Hydrophobic side chains on the helices of this site lie among arginines and acidic residues, with polar loops close by, so a binder has to cover greasy surface while accommodating the charges around it. The target is a sigma-70 family RNA polymerase sigma factor from Chloroflexota, possibly a single domain of it, and the binder is an antibody Fv. All structures and binding effects described here are computed, and none has been measured.

Target sequence: MLESIETKIRSEAEFLRQLKNQDEQAWSILTTEYGTKIYNYLRHRLPSPQDIEDVLSETLLAAVRSIPTFDGNVTLTTFLFSLANRKIADFWRRQQTTSELPETLMDASLSSDSMEFQEILQKLRPNHLQVLLMRYHVGLGVDEIAKVLGVSYKSTESLLSRARLELRKALDNARVRDV

Starting design: VH: QVQLVQSGAEVKKPGSSVKVSCKASGGDFSNLIISWVRQAPGQGLEWMGWIIPFLEYINYAQKFQGRVIITADESSNTAYMELNSLKSEDTAVYYCAKHNNNNFLDWPAFGSAEIDIWGQGTMVTVSS VL: DIVLTQTPLSLPVSLGDQASISCRSSQSSLQNNGKTYLHWYLQKPGQSPKLLIYKVSNRASGVPDRFSGSGSGTDFTLKISRVEAEDLGVYFCSQESLYNTVTFGAGTKLELK

Predicted complex (target, then binder):
């Protein structure tokens, strides 16, 4: 059964109030359920288990600091993934400065069953991969992605269209090379 | 849990076309990989092709290239297989089936995941 | 294209017998990721096929442990330690390719003597 966006927001409004009131059960739910969703997103964006744990901790710490003033005009999931995306960007900015990341091995947590597809994804432009992950892995709607990215609905649709096209081309190239 | 429900049996004349539908429920249709497989009476399974709906990315078996059109409609969560220029040897049960992937990022090499859920099948009979 | 050759095509058994079905691939099924995408399906009379074994030796949910798969390279085997009446039907092996194709074996009919 699918809930409407309005129903979803009302349910999360009650959960958000509990978080703001420092309800221990609500915070346990956030760190386990939402933390698991964020972890799974991070494991496909970061190169090592240690990096995933560090960025997850940074994201949850940012949530602790930001939830008291969060006005609830977007879903909690959208808000948390905006924080996660910011921490991912910070991580890669720091890595660019250190220049220690090997090109050939980016994510030791990837299952061996999906390694070929993960290699295809790594060839995509970072903003294309980001939007595909938000749409198809995290399950955000176009309007939610638009809010996370700070752009219009139409710009988000265009970006998704270009991202899907790049993925199709990458799949075609992979099939030809693996003949 | 994903379920695949196919359109009903059809009787067709040689030279005509058939379009079989496969409606998915209980999952994210856009992220599925859906194959079409047929089975002539008393015969084995014959893979016809697969589609990734959100990309409209399709791979056809060489035998069916040019005669089969596989499509998907995300708004109705339905995949379609159309087979043209029907002959009596096209008499078969046609199955849609999904490959085992949990989400977008768990896709093995496309077409490398086992098929785990099958539709009930659609009997297509081609006779004059 | 990969060709899968199943032997035997018909396997008469008595209930309680051990059964063994072979699947031979025209090309190695070992992929660069160290995984082998060879699977086994059972189709009982009047039913859709159902997954039994995936990736050579992993039993699908609900499949009894009397079913086991083994093999490597081009040669694969499905074994049933004690055949029961509900095991009768046609067994298909399948192999999936990094070229995004799916191939089925011709099937092995497991039937009573």
């Amino acid at each position: 059964m699918l809930e409407s966006i309005e129903t979803k927001i009302r349910s999360e409004a009650e959960f958000l109030r509990q978080l703001k009131n420092q309800d221990e059960q609500a915070w346990s739910i956030l760190t386990t359920e939402y933390g698991t969703k964020i972890y799974n997103y991070l494991r496909h964006r970061l190169p090592s288990p240690q990096d995933i744990e560090d960025v997850l901790s940074e994201t949850l710490l940012a949530a602790v600091r930001s939830i008291p003033t969060f006005d609830g005009n977007v879903t909690l999931t959208t808000f948390l993934f905006s924080l996660a995306n910011r921490k991912i960007a910070d991580f890669w900015r720091r890595q660019q400065t250190t220049s220690e990341l090997p090109e050939t091995l980016m994510d030791a947590s990837l299952s061996s069953d999906s390694m070929e597809f993960q290699e295809i994804l790594q060839k995509l432009r970072p903003n294309h991969l980001q939007v595909l992950l938000m749409r198809y892995h995290v399950g955000l709607g176009v309007d939610e992605i638009a809010k996370v990215l700070g752009v219009s609905y139409k710009s988000t649709e265009s970006l998704l269209s270009r991202a899907r096209l790049e993925l199709r081309k990458a799949l075609d190239n992979a099939r030809v090379r693996d003949v | 849990q994903v379920q695949l429900v196919q359109s009903g049996a059809e009787v067709k004349k040689p030279g005509s076309s058939v379009k079989v539908s496969c409606k998915a429920s209980g999952g994210d249709f856009s992220n599925l990989i859906i194959s079409w497989v047929r089975q002539a009476p008393g015969q084995g399974l014959e893979w016809m092709g697969w589609i990734i709906p959100f990309l409209e990315y399709i791979n056809y078996a060489q035998k069916f290239q040019g005669r089969v059109i596989i499509t998907a409609d995300e708004s109705s969560n339905t995949a379609y297989m159309e087979l043209n220029s029907l002959k009596s040897e096209d008499t078969a049960v046609y199955y849609c089936a999904k490959h085992n992937n949990n989400n977008f990022l768990d896709w093995p090499a496309f077409g490398s995941a086992e098929i785990d859920i099958w539709g009930q099948g659609t009997m297509v009979t081609v006779s004059s | 294209d990969i060709v899968l050759t199943q032997t035997p095509l018909s396997l008469p058994v008595s209930l309680g017998d051990q059964a063994s079905i072979s699947c031979r691939s025209s090309q190695s099924s070992l992929q660069n990721n160290g995984k082998t995408y060879l699977h086994w399906y059972l189709q009982k009379p009047g039913q859709s096929p159902k997954l039994l074994i995936y990736k050579v030796s992993n039993r699908a949910s609900g499949v009894p442990d009397r079913f086991s798969g083994s093999g490597s390279g081009t040669d694969f085997t499905l074994k049933i330690s004690r055949v029961e009446a509900e095991d009768l039907g046609v067994y298909f092996c399948s192999q999936e390719s990094l070229y995004n194709t799916v191939t089925f074996g011709a099937g092995t009919k497991l039937e009573l003597k």

Numbering is sequential along each chain. Binder residues are marked heavy or light, and unmarked residues belong to the target. Each mutant is compared with the parent sequence, the best design up to that point. At the start, heavy CDR2 lies along the helix bearing Arg168 and Asp172, while heavy CDR3 reaches Phe117, Leu121 and Tyr136.

There is reason to expect that heavy Asn31Gln with light Tyr37Met leaves binding about the same. The longer amide in heavy CDR1 keeps the hydrogen bond to the Tyr136 backbone and adds packing there, while light position 37 makes no steady contact either way. Heavy CDR3 loses some hydrophobic contact, and the parent sequence stays.

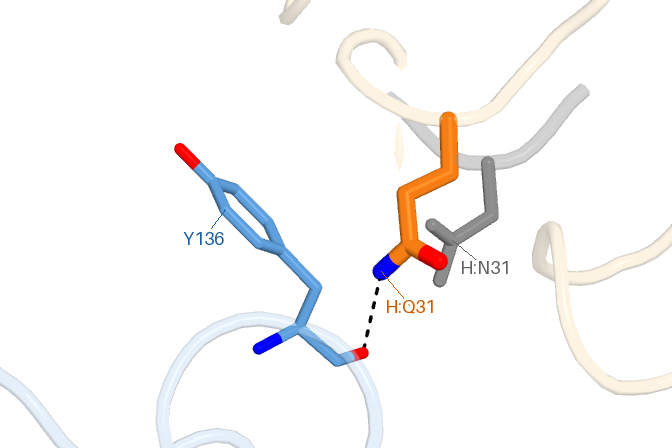
Heavy Asn31Gln beside Tyr136, with the old side chain gray, the new one orange and target residues blue, as in all the close-ups. Throughout, dashed lines are the polar contacts of just the one model drawn; the discussion ignores those that don't recur across predictions.

With heavy Leu55Glu/Tyr57Arg in place, the binder is predicted to fall far short of the parent sequence. Heavy Leu55 packs against Arg164, Leu167 and Arg168, and heavy Tyr57 covers Leu171 and hydrogen-bonds to Asp172. The mutant has no reliable pose. Its charges look complementary to this helix, but probably cannot replace the lost packing.

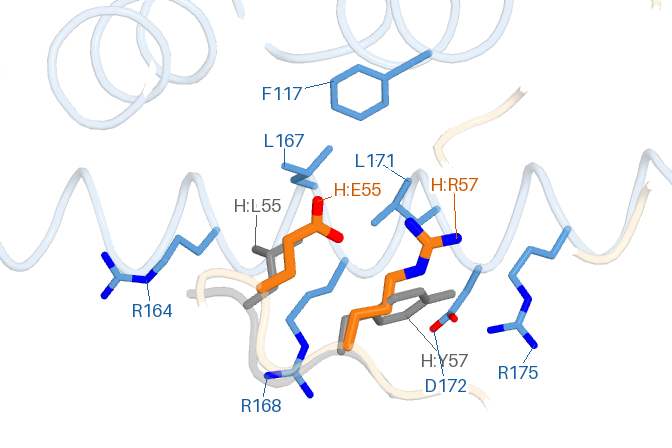
Heavy Leu55Glu/Tyr57Arg laid onto the parent's pose, near Arg164, Arg168, Leu171 and Asp172.

In the model, heavy Phe54Leu/Phe110Tyr renders the binder much less sticky toward the target. Heavy Leu54 still touches Tyr136 and Arg164, but heavy Tyr110 leaves the Phe117 and Leu171 surface to hydrogen-bond with the backbone of Met115 and Glu116, and the pose shifts. A hydroxyl may be ill suited to that hydrophobic spot.

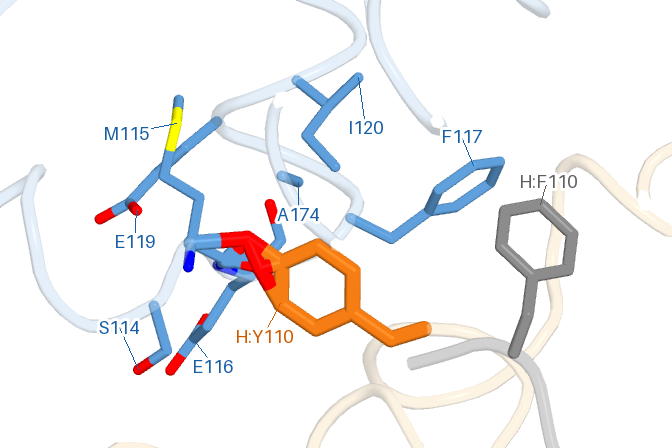
Heavy Phe110Tyr with Met115, Glu116 and Phe117.

The binder bearing heavy Ile58Trp/Ala109Asn is predicted to engage the target more tightly, and it becomes the parent sequence. Heavy Ile58 only grazes Arg175, whereas heavy Trp58 makes a backbone hydrogen bond to Arg177, against which heavy Tyr57 and Asn59 now pack. In heavy CDR3, packing on Glu116 dwindles to a light touch. A better seat for the target's C-terminal loop may explain the gain, though the mutations are not tested separately.

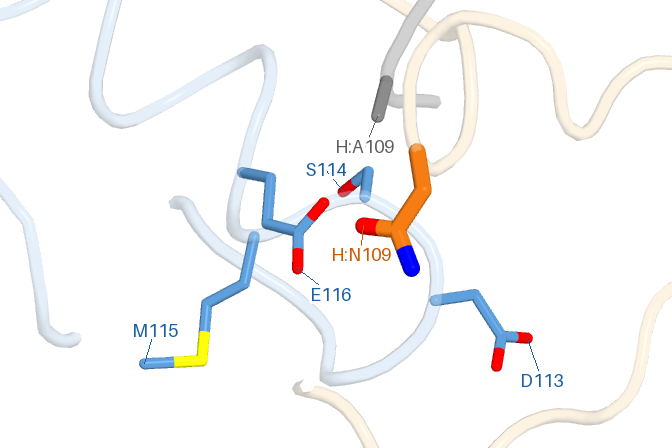
Heavy Ala109Asn beside Asp113 and Glu116.

Heavy Trp107Leu with light Ser29Leu is expected to make binding neither stronger nor weaker. Leucine packs on Phe117 as the indole does and adds a backbone hydrogen bond to Gln118, so a large ring seems unnecessary here. Light position 29 stays clear of the target, and light Tyr99 loses packing on the C-terminal loop. Neither mutation is kept.

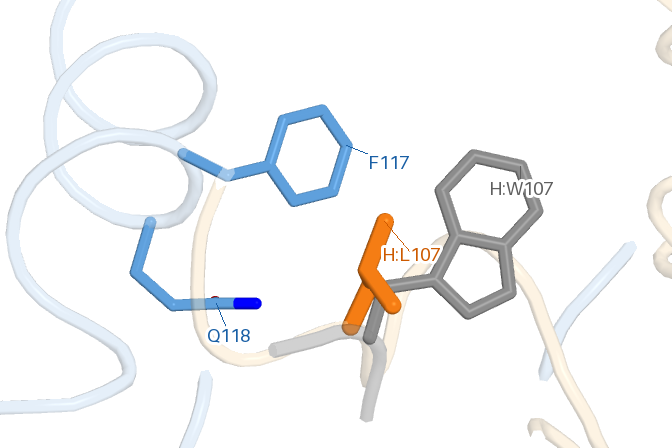
Heavy Trp107Leu with Phe117 and Gln118.

With heavy Phe104Lys and light Tyr99Lys in place, the modelled binder roughly matches the parent sequence, which is retained. Heavy position 104 gives up Phe117, Leu121 and Tyr136 for His137. In light CDR3, the lysine trades the tyrosine's contacts with Arg175 and Arg177 for a salt bridge to Asp178. The ion pair may offset the lost packing, or these rings may contribute less than their contacts suggest.

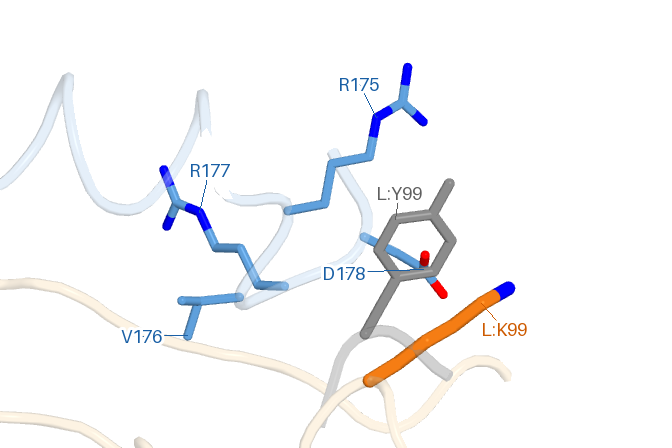
Light Tyr99Lys beside the loop from Arg175 to Asp178.

Heavy Tyr57Phe/Asn109Ser makes the binder far less sticky in the prediction, and is dropped. The phenyl ring still packs on Arg168, Leu171 and Asp172, but has no hydroxyl to bond with Asp172, and heavy CDR2 loses its hold on Arg177. Heavy Ser109 makes no steady contact. Since the asparagine it replaces scarcely touches the target, the missing hydroxyl is the likelier cause.

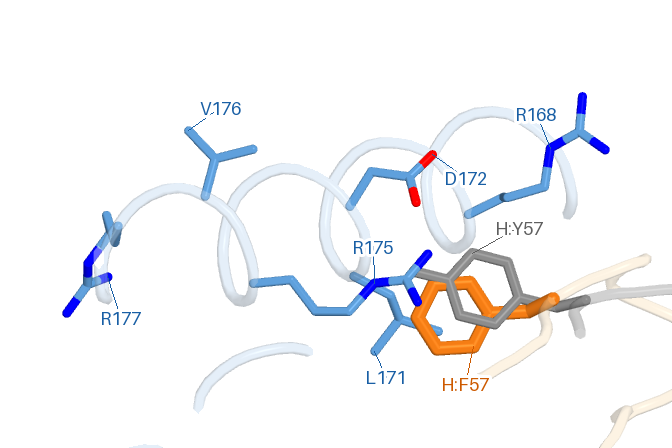
Heavy Tyr57Phe with Arg168, Leu171, Asp172 and Arg177.

The binder bearing heavy Tyr57His and light Asn100Tyr is computed to engage the target far less tightly than the parent sequence. Histidine keeps a hydrogen bond to Asp172, but the smaller ring no longer packs on Arg168 or Arg177. Light position 100 loses its hydrogen bond to the Val176 backbone. Either loss could matter, and bonding to Asp172 does not rescue this pair.

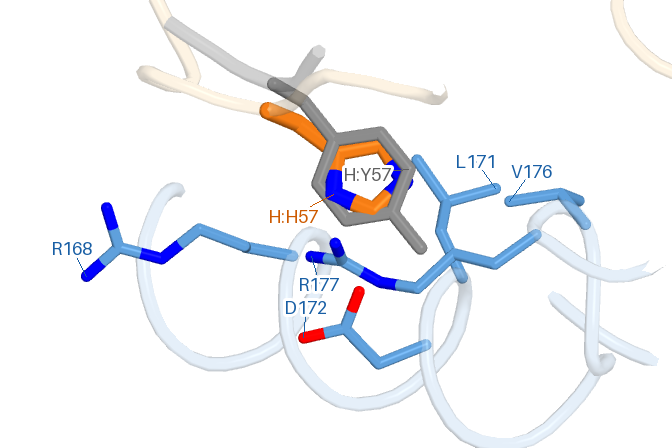
Heavy Tyr57His with Arg168, Leu171, Asp172 and Arg177.

There is reason to expect much weaker binding from heavy Phe104Trp/Pro108Val. The indole keeps Leu121 and Tyr136 but exchanges Phe117 for Leu167, while the valine packs on Phe117, which the proline only brushes. Contacts with Val176 and Arg177 are lost elsewhere. These changes do not clearly explain so large a drop, though extra bulk or the loss of proline's rigidity could reshape heavy CDR3.

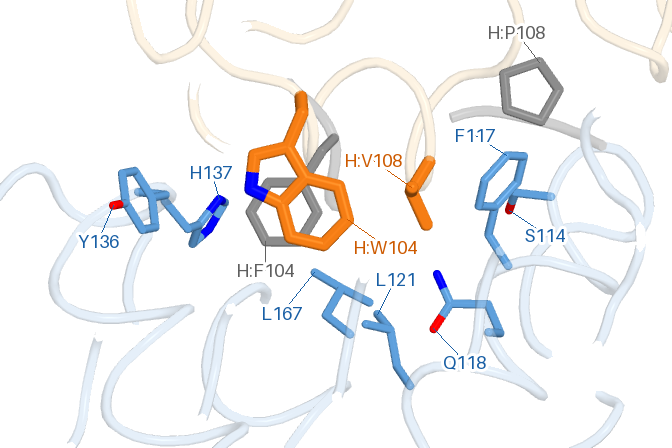
Heavy Phe104Trp/Pro108Val among Phe117, Leu121, Tyr136 and Leu167.

With heavy Tyr57Val and light Asn33Gly in place, the prediction falls far below the parent sequence. No dependable pose emerges. Light Asn33 only skims the loop around Asp113, so suspicion falls on the valine, which has neither the reach to span Arg168 to Arg177 nor a donor for Asp172.

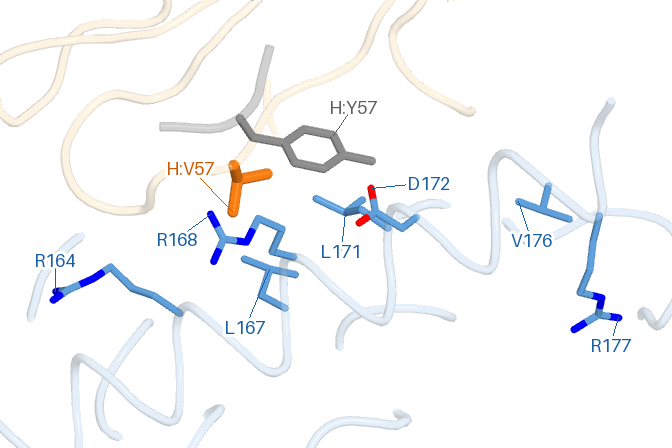
Heavy Tyr57Val with Arg168, Leu171, Asp172 and Arg177.

Heavy Trp107Leu with light Glu96Ile renders the modelled binder stickier, and both mutations are carried forward. The leucine keeps the Phe117 contact, while heavy Phe104 gains packing on His137 and heavy Leu105 on Asn40. Light position 96 has no steady target contact before or after. The same leucine gives no gain alongside light Ser29Leu, so removing the glutamate may help indirectly, but the contacts do not show how.

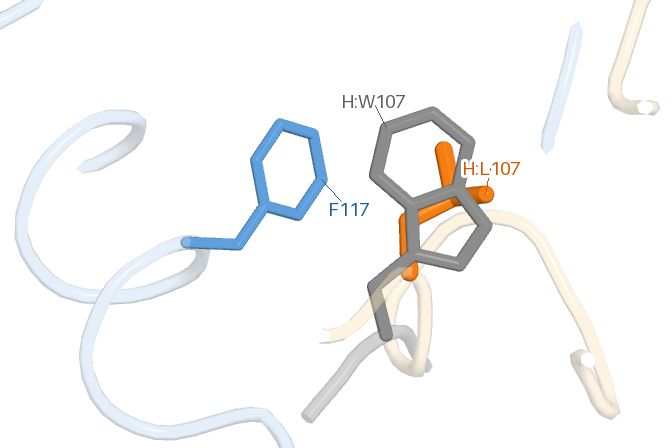
Heavy Trp107Leu against Phe117.

The binder bearing heavy Tyr57Gln and light Asn32His is expected to engage the target far less tightly, and the model cannot place it with confidence. Light Asn32 has no steady contact to lose. Glutamine could donate a hydrogen bond to Asp172, but it lacks the flat ring that lies against Arg168, Leu171 and Arg177, which probably matters as well.

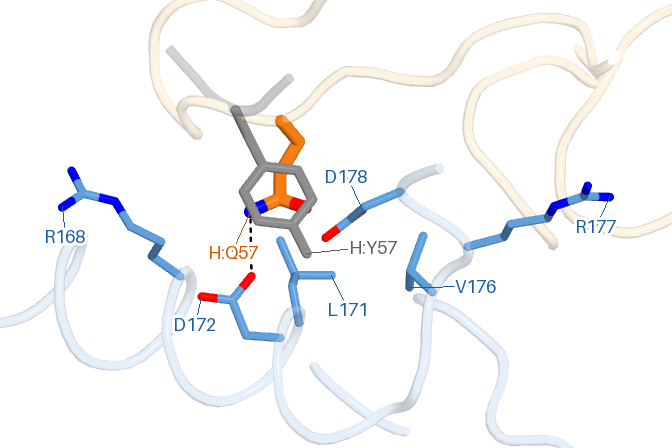
Heavy Tyr57Gln with Arg168, Leu171, Asp172 and Arg177.

Heavy Ser30Thr with light Tyr37Asp should, by the prediction, leave binding much as it is. Threonine packs on Tyr136 just as serine does, and the light CDR1 mutation removes only a glancing contact with Asp113. Heavy Phe54 and Leu105 shed some packing without evident cost, and the parent sequence stands.

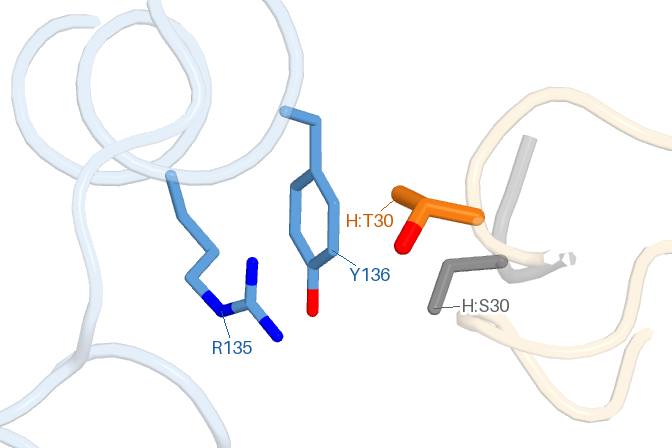
Heavy Ser30Thr beside Arg135 and Tyr136.

With heavy Asn31Asp and light Tyr99Phe in place, the binder is predicted to underperform the parent sequence. Aspartate lacks the amide donor and loses the hydrogen bond to the Tyr136 backbone, leaving a charge at the edge of that residue. Light Phe99 keeps Arg177 and Asp178 but loses Arg175. The pose shifts, taking heavy Phe104 off Phe117 and Leu121, and either mutation could be responsible.

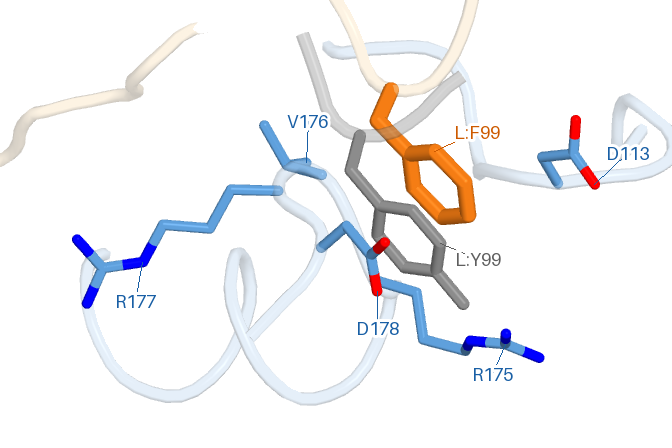
Light Tyr99Phe with Arg175, Arg177 and Asp178.

In the model, heavy Asn31Val/Leu105Phe makes the binder stickier, and this mutant becomes the parent sequence. Valine replaces the hydrogen bond to Tyr136 with packing, so that bond appears dispensable. Where heavy Leu105 touches Asn40 and His137, the phenylalanine fills a pocket lined by His44, Leu121, Leu132, Leu133, Tyr136 and His137, partly taking over from heavy Phe104. Heavy Asp106 gains a salt bridge to Arg43. Fuller hydrophobic burial is a plausible reason for the gain, although the credit cannot be divided.

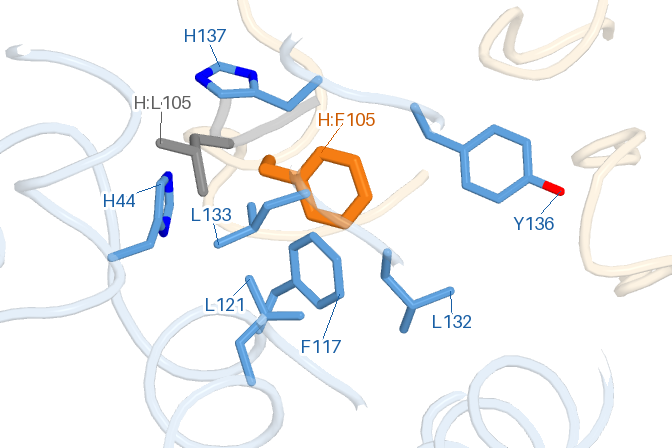
Heavy Leu105Phe among His44, Leu121, Leu132, Leu133, Tyr136 and His137.

The binder bearing heavy Asn59Pro and light Lys35Val is computed to engage the target less tightly, and is set aside. Proline gives up packing on Arg177, and nearby heavy Tyr57 loses Arg168 and its hydrogen bond to Asp172, perhaps because the heavy CDR2 backbone is distorted. Valine in light CDR1 removes a salt bridge to Asp113. Both losses may contribute.

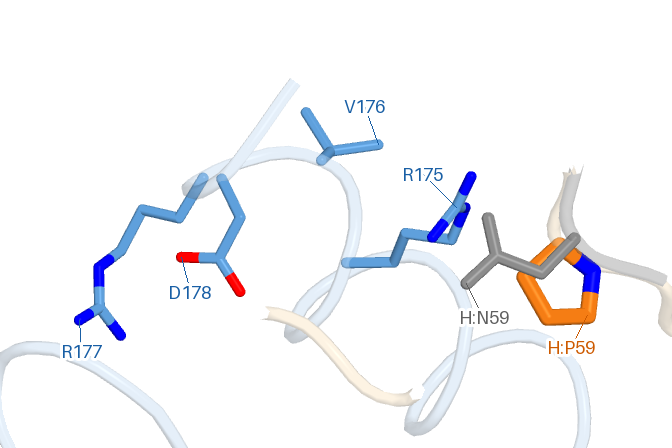
Heavy Asn59Pro beside Arg175 and Arg177.

The best design overall carries heavy Asn31Val/Ile58Trp/Leu105Phe/Trp107Leu/Ala109Asn and light Glu96Ile. It is predicted to bind far better than the starting design, with a confidently modelled interface.

Final design: VH: QVQLVQSGAEVKKPGSSVKVSCKASGGDFSVLIISWVRQAPGQGLEWMGWIIPFLEYWNYAQKFQGRVIITADESSNTAYMELNSLKSEDTAVYYCAKHNNNNFFDLPNFGSAEIDIWGQGTMVTVSS VL: DIVLTQTPLSLPVSLGDQASISCRSSQSSLQNNGKTYLHWYLQKPGQSPKLLIYKVSNRASGVPDRFSGSGSGTDFTLKISRVEAEDLGVYFCSQISLYNTVTFGAGTKLELK

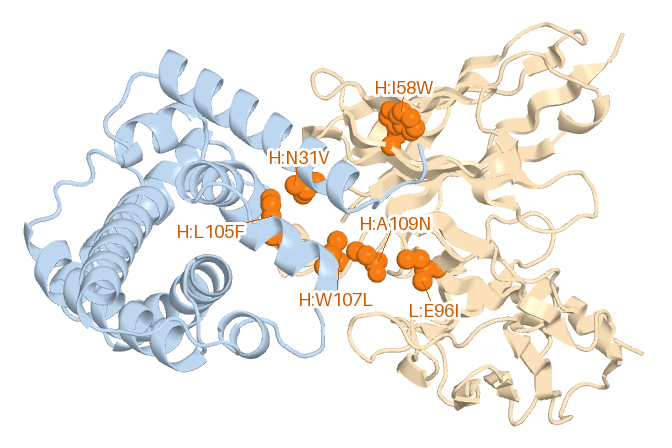
The final complex, with the target pale blue, the binder pale orange and side chains that differ from the start shown as orange spheres.

The predictions favor a binder anchored by heavy CDR2 and CDR3. Tyrosine at heavy 57 is the clearest preference, offering a ring for Arg168, Leu171 and Arg177 and a hydroxyl for Asp172. Every mutant that replaces it fares far worse, although each carries a second mutation. Around it, the favored design has leucine at heavy 55 against the helix, and tryptophan at heavy 58 and asparagine at heavy 59 against Arg177. Phenylalanine suits both the Leu121 and Leu133 pocket, from heavy 105, and the Phe117 and Leu171 surface, from heavy 110. Leucine suffices at heavy 107, and valine at heavy 31 joins heavy Phe54 on Tyr136. Charge is best placed at the rim, where heavy Asp106 meets Arg43 and light Lys35 meets Asp113.

On the evidence of paired mutations, the predictions disfavor charges at heavy 55 and 57, aspartate at heavy 31, tyrosine at heavy 110, proline at heavy 59, and tryptophan at heavy 104 combined with the loss of heavy Pro108.